The target was an XRE family transcriptional regulator from Streptomyces.

Target sequence: MPPQDHPAWLRAERRALGDRIRERRMWRDLTQEKLAERAGVSRDTVQRIERGTNDPRYSDLARIARALDTPLAQLVG

Starting antibody Fv, with its heavy (H:) and light (L:) chains each numbered sequentially: VH: QVQLVQSGAEVKKPGASVKVSCKASGYTFTFHTIHWVRQAPGQGLEWMGRITPGDGDTKYAPRLQDRVTMTRDTSTSTVYMELSSLRSEDTAVYYCARVVLYDGILILVWGQGTTVTVSS VL: DVVMTQSPLSLPVTLGQPASISCKSSQSLVDDDGDTALNWFQQRPGQSPRRLIYKLSNRDSGVPDRFSGSGSGTDFTLKISRVEAEDVGVYYCMQSLQLKWTFGQGTRLEIK

All structures and binding changes described here were predicted by computation, and none was observed experimentally.

The first variant carried H:T52Y in CDR-H2, where the threonine had rested against Trp27 of the target. The mutation was predicted to improve binding, and the variant became the reference, the best design so far. The tyrosine kept the Trp27 contact, reached target Arg24 and hydrogen-bonded to Gln74. H:Thr30 and H:Phe31 also engaged Gln74, and the latter met Arg20, although H:Leu101 left Arg22. The long aromatic side chain probably spanned a surface that threonine could not.

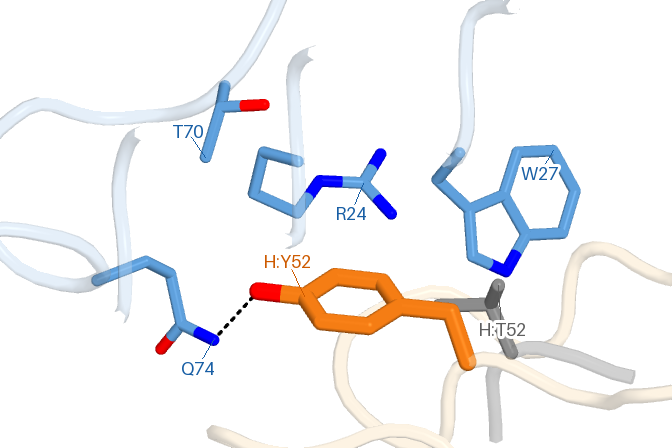
H:T52Y, with the old side chain in gray, the new one in orange and target Arg24, Trp27, Thr70 and Gln74 in blue. These views use one predicted model apiece and draw its polar contacts as dashes; the discussion ignores those that don't recur across predictions.

H:Y52D/L:L99I replaced that tyrosine together with a CDR-L3 leucine that lay against target Met26 and Trp27. The pair was predicted to impair binding severely and was not kept. No reliable complex was obtained, so contacts could not explain the result, nor could the effects of the mutations be separated.

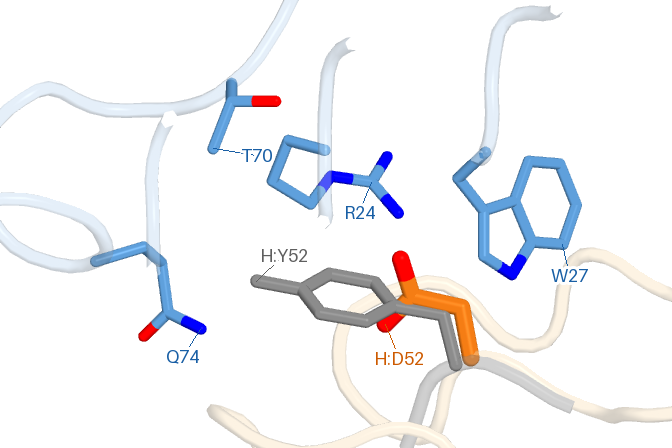
H:Y52D, laid onto the earlier design's pose, with target Arg24, Trp27, Thr70 and Gln74.

H:Y52E changed only the tyrosine that touched target Arg24, Trp27 and Gln74. Predicted binding was again greatly impaired, and the reference stood. The binder could not be placed with confidence, but a plausible reading was that a negative charge near Arg24 could not make up for the lost ring.

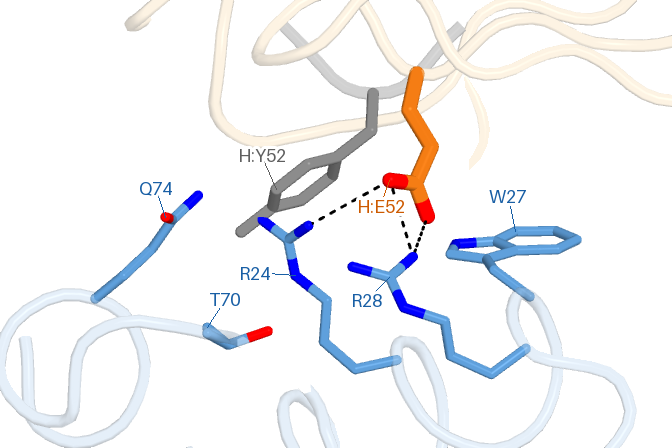
H:Y52E beside target Arg24, Trp27, Arg28, Thr70 and Gln74.

In H:Y52D/L:D32H, mutation of the same tyrosine was combined with that of a CDR-L1 aspartate, which had formed a salt bridge with target Arg25 and hydrogen bonds with Gln32 and Gln47. This variant was predicted to impair binding strongly and was set aside. Its position on the target was uncertain, and the share due to the histidine remained unknown.

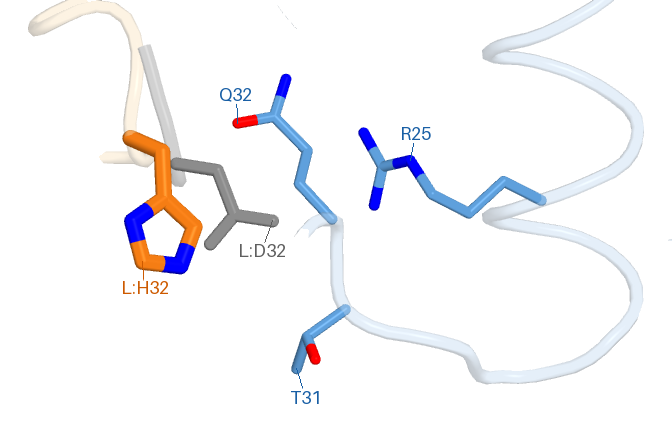
L:D32H with target Arg25, Thr31 and Gln32.

H:L101Y altered a CDR-H3 leucine that contacted target Asp19 in the reference. A large improvement in binding was predicted, making this the new reference. The tyrosine lay along Asp19, Arg22, Glu23 and Met26, suggesting that its broad ring covered successive turns of the target helix better than leucine did. In addition, the backbone of H:Gly104 hydrogen-bonded to Asp19, and H:Asp57 paired with target Arg28.

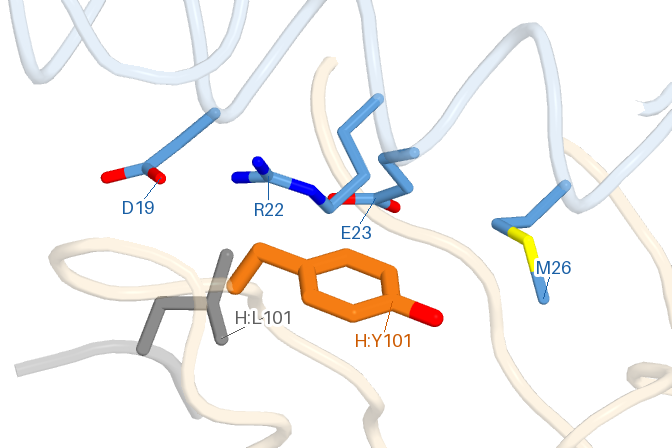
H:L101Y, with the old binder laid onto the new pose, beside target Asp19, Arg22, Glu23 and Met26.

H:D57G/H:Y101I/L:L99F changed that tyrosine, the CDR-H2 aspartate touching target Trp27 and Arg28, and the light-chain leucine next to Met26 and Trp27. Together the mutations were predicted to improve binding, and all were carried forward. H:Gly57 lost the salt bridge and only grazed Trp27, H:Ile101 gave up Met26, and L:Phe99 covered Glu23 as well as Met26 and Trp27. The wider reach of the phenylalanine may have outweighed the losses, although no variant tested it alone.

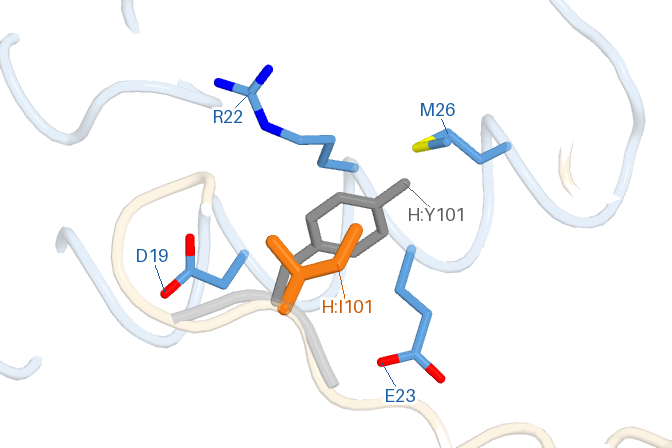
H:Y101I with target Asp19, Arg22, Glu23 and Met26.

H:T58A shortened a CDR-H2 threonine in marginal contact with target Trp27. Predicted binding was essentially unchanged, and the reference was retained. Alanine was equally peripheral, so this side chain apparently contributed little.

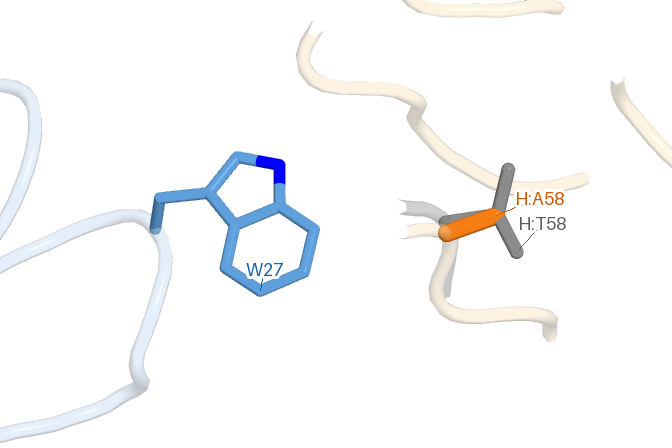
H:T58A near target Trp27.

H:I101Y/L:W101F returned tyrosine to the site where isoleucine touched target Asp19, Arg22 and Glu23, and replaced a CDR-L3 tryptophan that had no persistent target contact. The combination was predicted to improve binding and became the reference. H:Tyr101 regained Met26 and H:Asp103 formed a salt bridge with target Arg15, while L:Phe101 made no lasting contact. The earlier H:L101Y result made the tyrosine the likelier cause, but an indirect effect of the light-chain mutation could not be excluded.

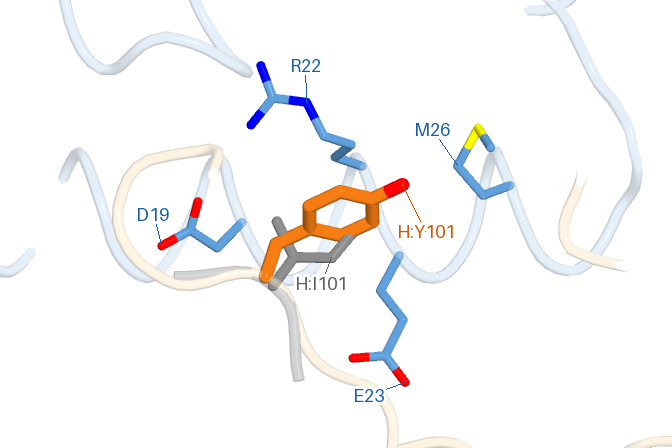
H:I101Y beside target Asp19, Arg22, Glu23 and Met26.

H:V100L enlarged a CDR-H3 valine that only brushed target Glu23. It made no appreciable difference to predicted binding and was not adopted. Leucine touched Glu23 just as lightly, suggesting that the extra bulk found no new surface.

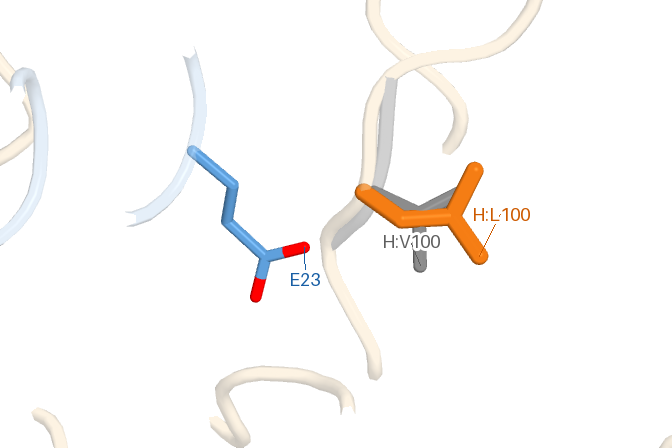
H:V100L near target Glu23.

H:R50W replaced a CDR-H2 arginine that lay against target Trp27, hydrogen-bonded to its backbone and formed a salt bridge with Asp29. The mutation was predicted to impair binding, so arginine stayed. Tryptophan still contacted Trp27 but made neither polar interaction, while H:His32 lost its packing against target Glu23 and H:Asp55 its salt bridge with Arg24. This site seemed to need charge and a well-placed hydrogen-bond donor more than aromatic bulk.

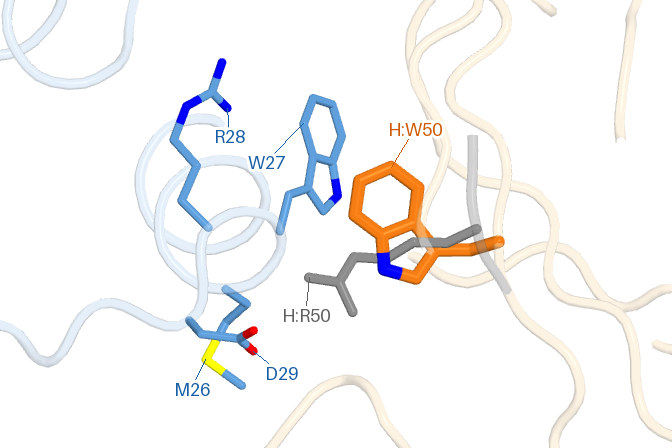
H:R50W with target Met26, Trp27, Arg28 and Asp29.

H:R50G/H:Y52H removed the same arginine side chain and put a smaller ring in place of the tyrosine spanning target Arg24, Trp27 and Gln74. Impaired binding was predicted, and neither mutation was kept. Glycine scarcely reached Trp27, and histidine contacted Trp27 and hydrogen-bonded to Arg24 but missed Gln74. CDR-H1 lost interactions with Glu23 and Gln74. New contacts elsewhere, including a salt bridge from H:Asp55 to target Arg28, apparently did not compensate, and either mutation could have been responsible.

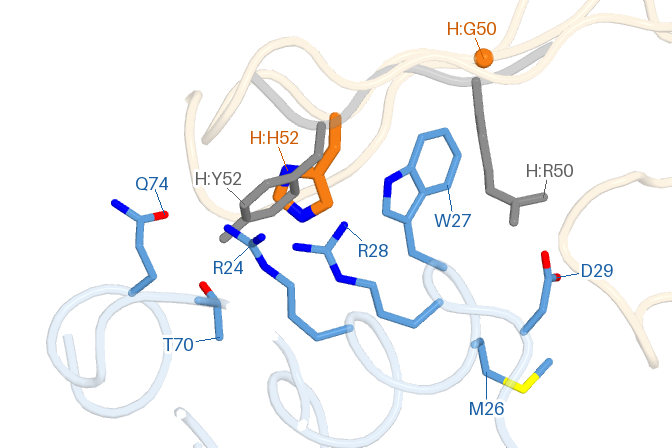
H:R50G/H:Y52H among target residues including Arg24, Trp27, Arg28, Asp29 and Gln74.

H:G57N added a side chain where glycine had only skirted target Trp27. Binding was predicted to stay about the same, and the reference was unchanged. Asparagine did rest against Trp27, but this may have added little for a tryptophan already surrounded by other binder residues.

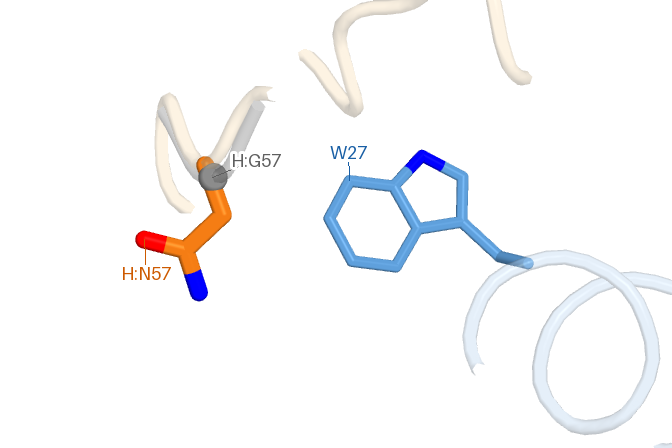
H:G57N beside target Trp27.

L:L97V trimmed a CDR-L3 leucine at the fringe of target Met26. The predicted effect was neutral, and leucine was retained. Valine made similarly faint contact, consistent with a minor role for this position.

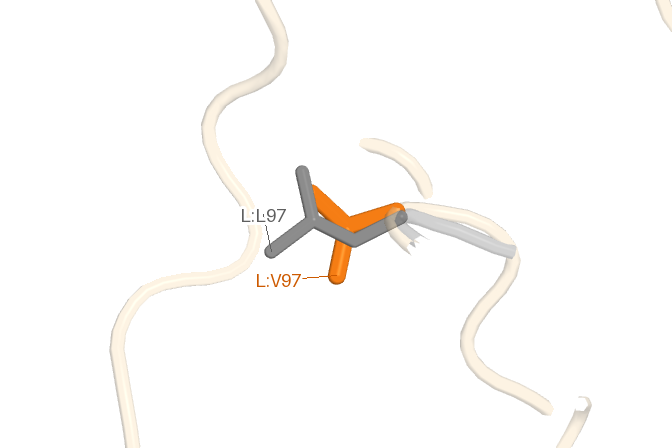
L:L97V, with no target residue close enough to be drawn.

H:Y52D was then tested alone, removing the ring that lay against target Arg24, Trp27 and Gln74. It was predicted to impair binding and was discarded. In this background a complex could be modelled, in which aspartate touched Trp27 and formed a salt bridge with Arg24. However, H:Asp55 lost its own bridge to that arginine, the hydrogen bonds to Gln74 disappeared, and H:Phe31 left target Gly77. The aspartate thus seemed merely to take over an existing ion pair at the cost of the tyrosine's reach.

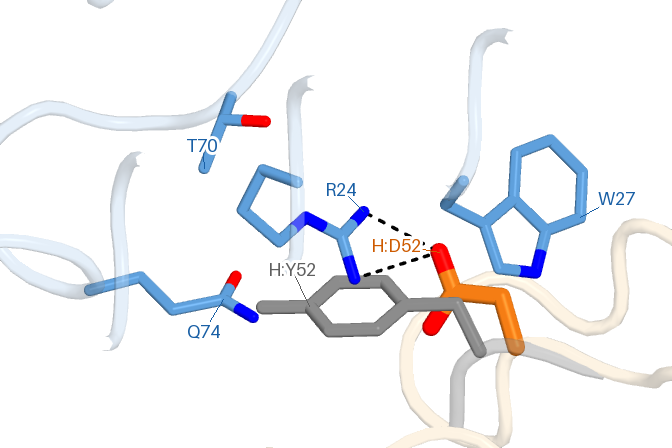
H:Y52D with target Arg24, Trp27, Thr70 and Gln74.

H:Y102M/H:G104P/L:D32S changed a tyrosine that grazed target Asp19, a glycine whose backbone bonded to Asp19, and the aspartate engaging Arg25, Gln32, Arg43 and Gln47. The set was predicted to impair binding, leaving the reference in place. Neither new CDR-H3 residue held a steady target contact, H:Asp103 lost Arg15 and Asp19, and H:Tyr101 lost Glu23. L:Ser32 hydrogen-bonded to Gln32 and Gln47 but lacked the salt bridge. Proline has no amide hydrogen to donate and serine has no charge, so both were plausible causes, though neither was isolated.

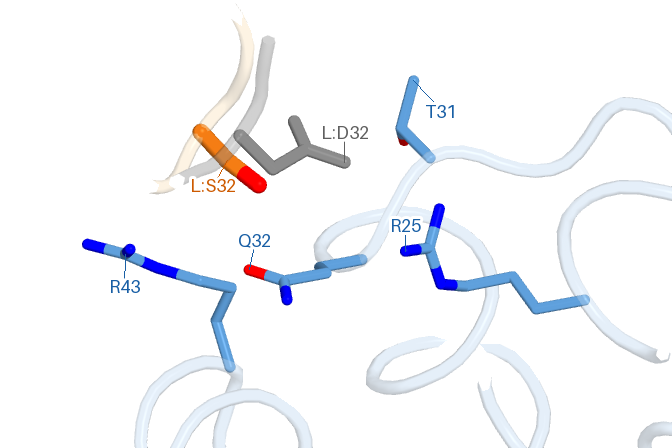
L:D32S with target Arg25, Thr31, Gln32 and Arg43.

L:D33N neutralized a CDR-L1 aspartate that paired with target Arg22 and Arg51 and hydrogen-bonded to Gln47. Little change in binding was predicted, and the mutation was not adopted. Asparagine bonded to Gln32 and Gln47 and lay against Arg51, while L:Asp31 took up a salt bridge with Arg22. The neighbouring acid probably buffered the loss of charge.

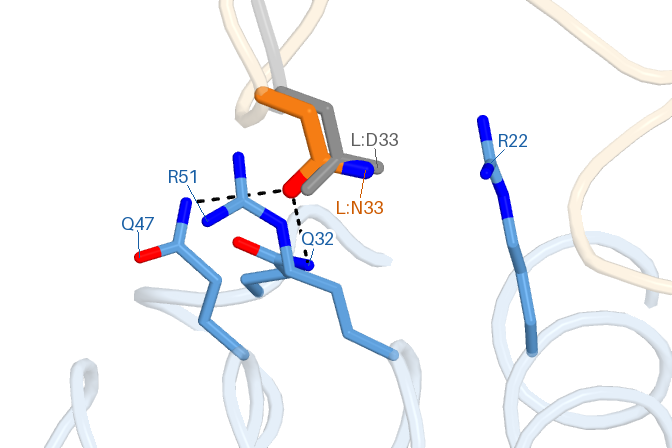
L:D33N with target Arg22, Gln32, Gln47 and Arg51.

H:D103N made the same exchange in CDR-H3, where the aspartate had a salt bridge to target Arg15 and a backbone hydrogen bond to Asp19. Predicted binding remained comparable, and the reference was kept. Only the backbone bond survived, suggesting that the ion pair with Arg15 was dispensable.

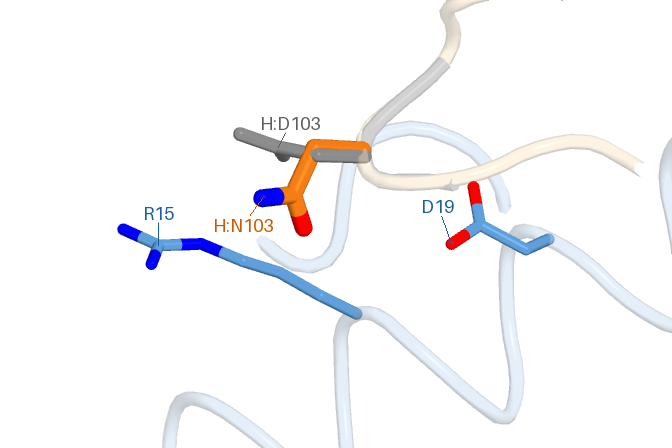
H:D103N beside target Arg15 and Asp19.

The best design overall was therefore the reference established by H:I101Y/L:W101F. It differed from the start by H:T52Y/H:D57G/H:L101Y/L:L99F/L:W101F, a set predicted to improve binding greatly, and its interface was modelled with confidence.

Final sequence: VH: QVQLVQSGAEVKKPGASVKVSCKASGYTFTFHTIHWVRQAPGQGLEWMGRIYPGDGGTKYAPRLQDRVTMTRDTSTSTVYMELSSLRSEDTAVYYCARVVYYDGILILVWGQGTTVTVSS VL: DVVMTQSPLSLPVTLGQPASISCKSSQSLVDDDGDTALNWFQQRPGQSPRRLIYKLSNRDSGVPDRFSGSGSGTDFTLKISRVEAEDVGVYYCMQSLQFKFTFGQGTRLEIK

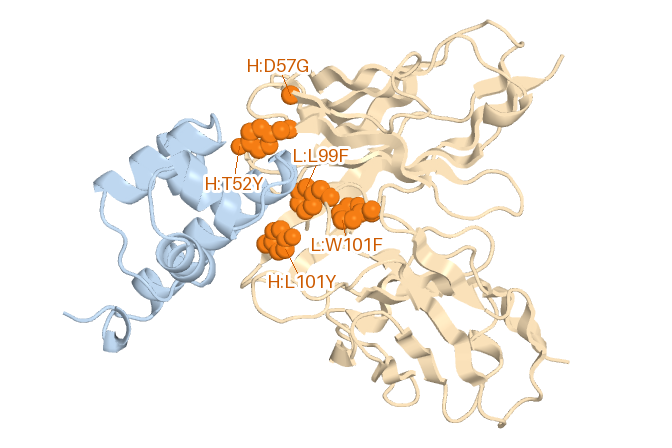
The final complex, with the target in pale blue, the binder in pale orange and the side chains that differ from the start as orange spheres.

Taken together, the predictions favored aromatic side chains along the target's helical surface from Asp19 to Trp27. The best supported were H:Tyr52, bridging Arg24, Trp27 and Gln74, and H:Tyr101, extending from Asp19 to Met26. L:Phe99 covered Glu23, Met26 and Trp27, but was favored only as part of a combination. Around these rings, the preferred design matched the target's charges, with H:Arg50 and H:Lys59 at Asp29, H:Asp55 at Arg24, and the CDR-L1 aspartates facing Arg22, Arg25 and Arg51. Not every charge was needed, since either L:Asp33 or H:Asp103 could become asparagine, and modest changes at the peripheral H:Gly57, H:Thr58, H:Val100 and L:Leu97 mattered little. The predictions disfavored an acid in place of H:Tyr52 and tryptophan in place of H:Arg50. Less directly, they argued against combinations that shrank both of those residues, or that removed the backbone hydrogen bond of H:Gly104 along with the charge of L:Asp32.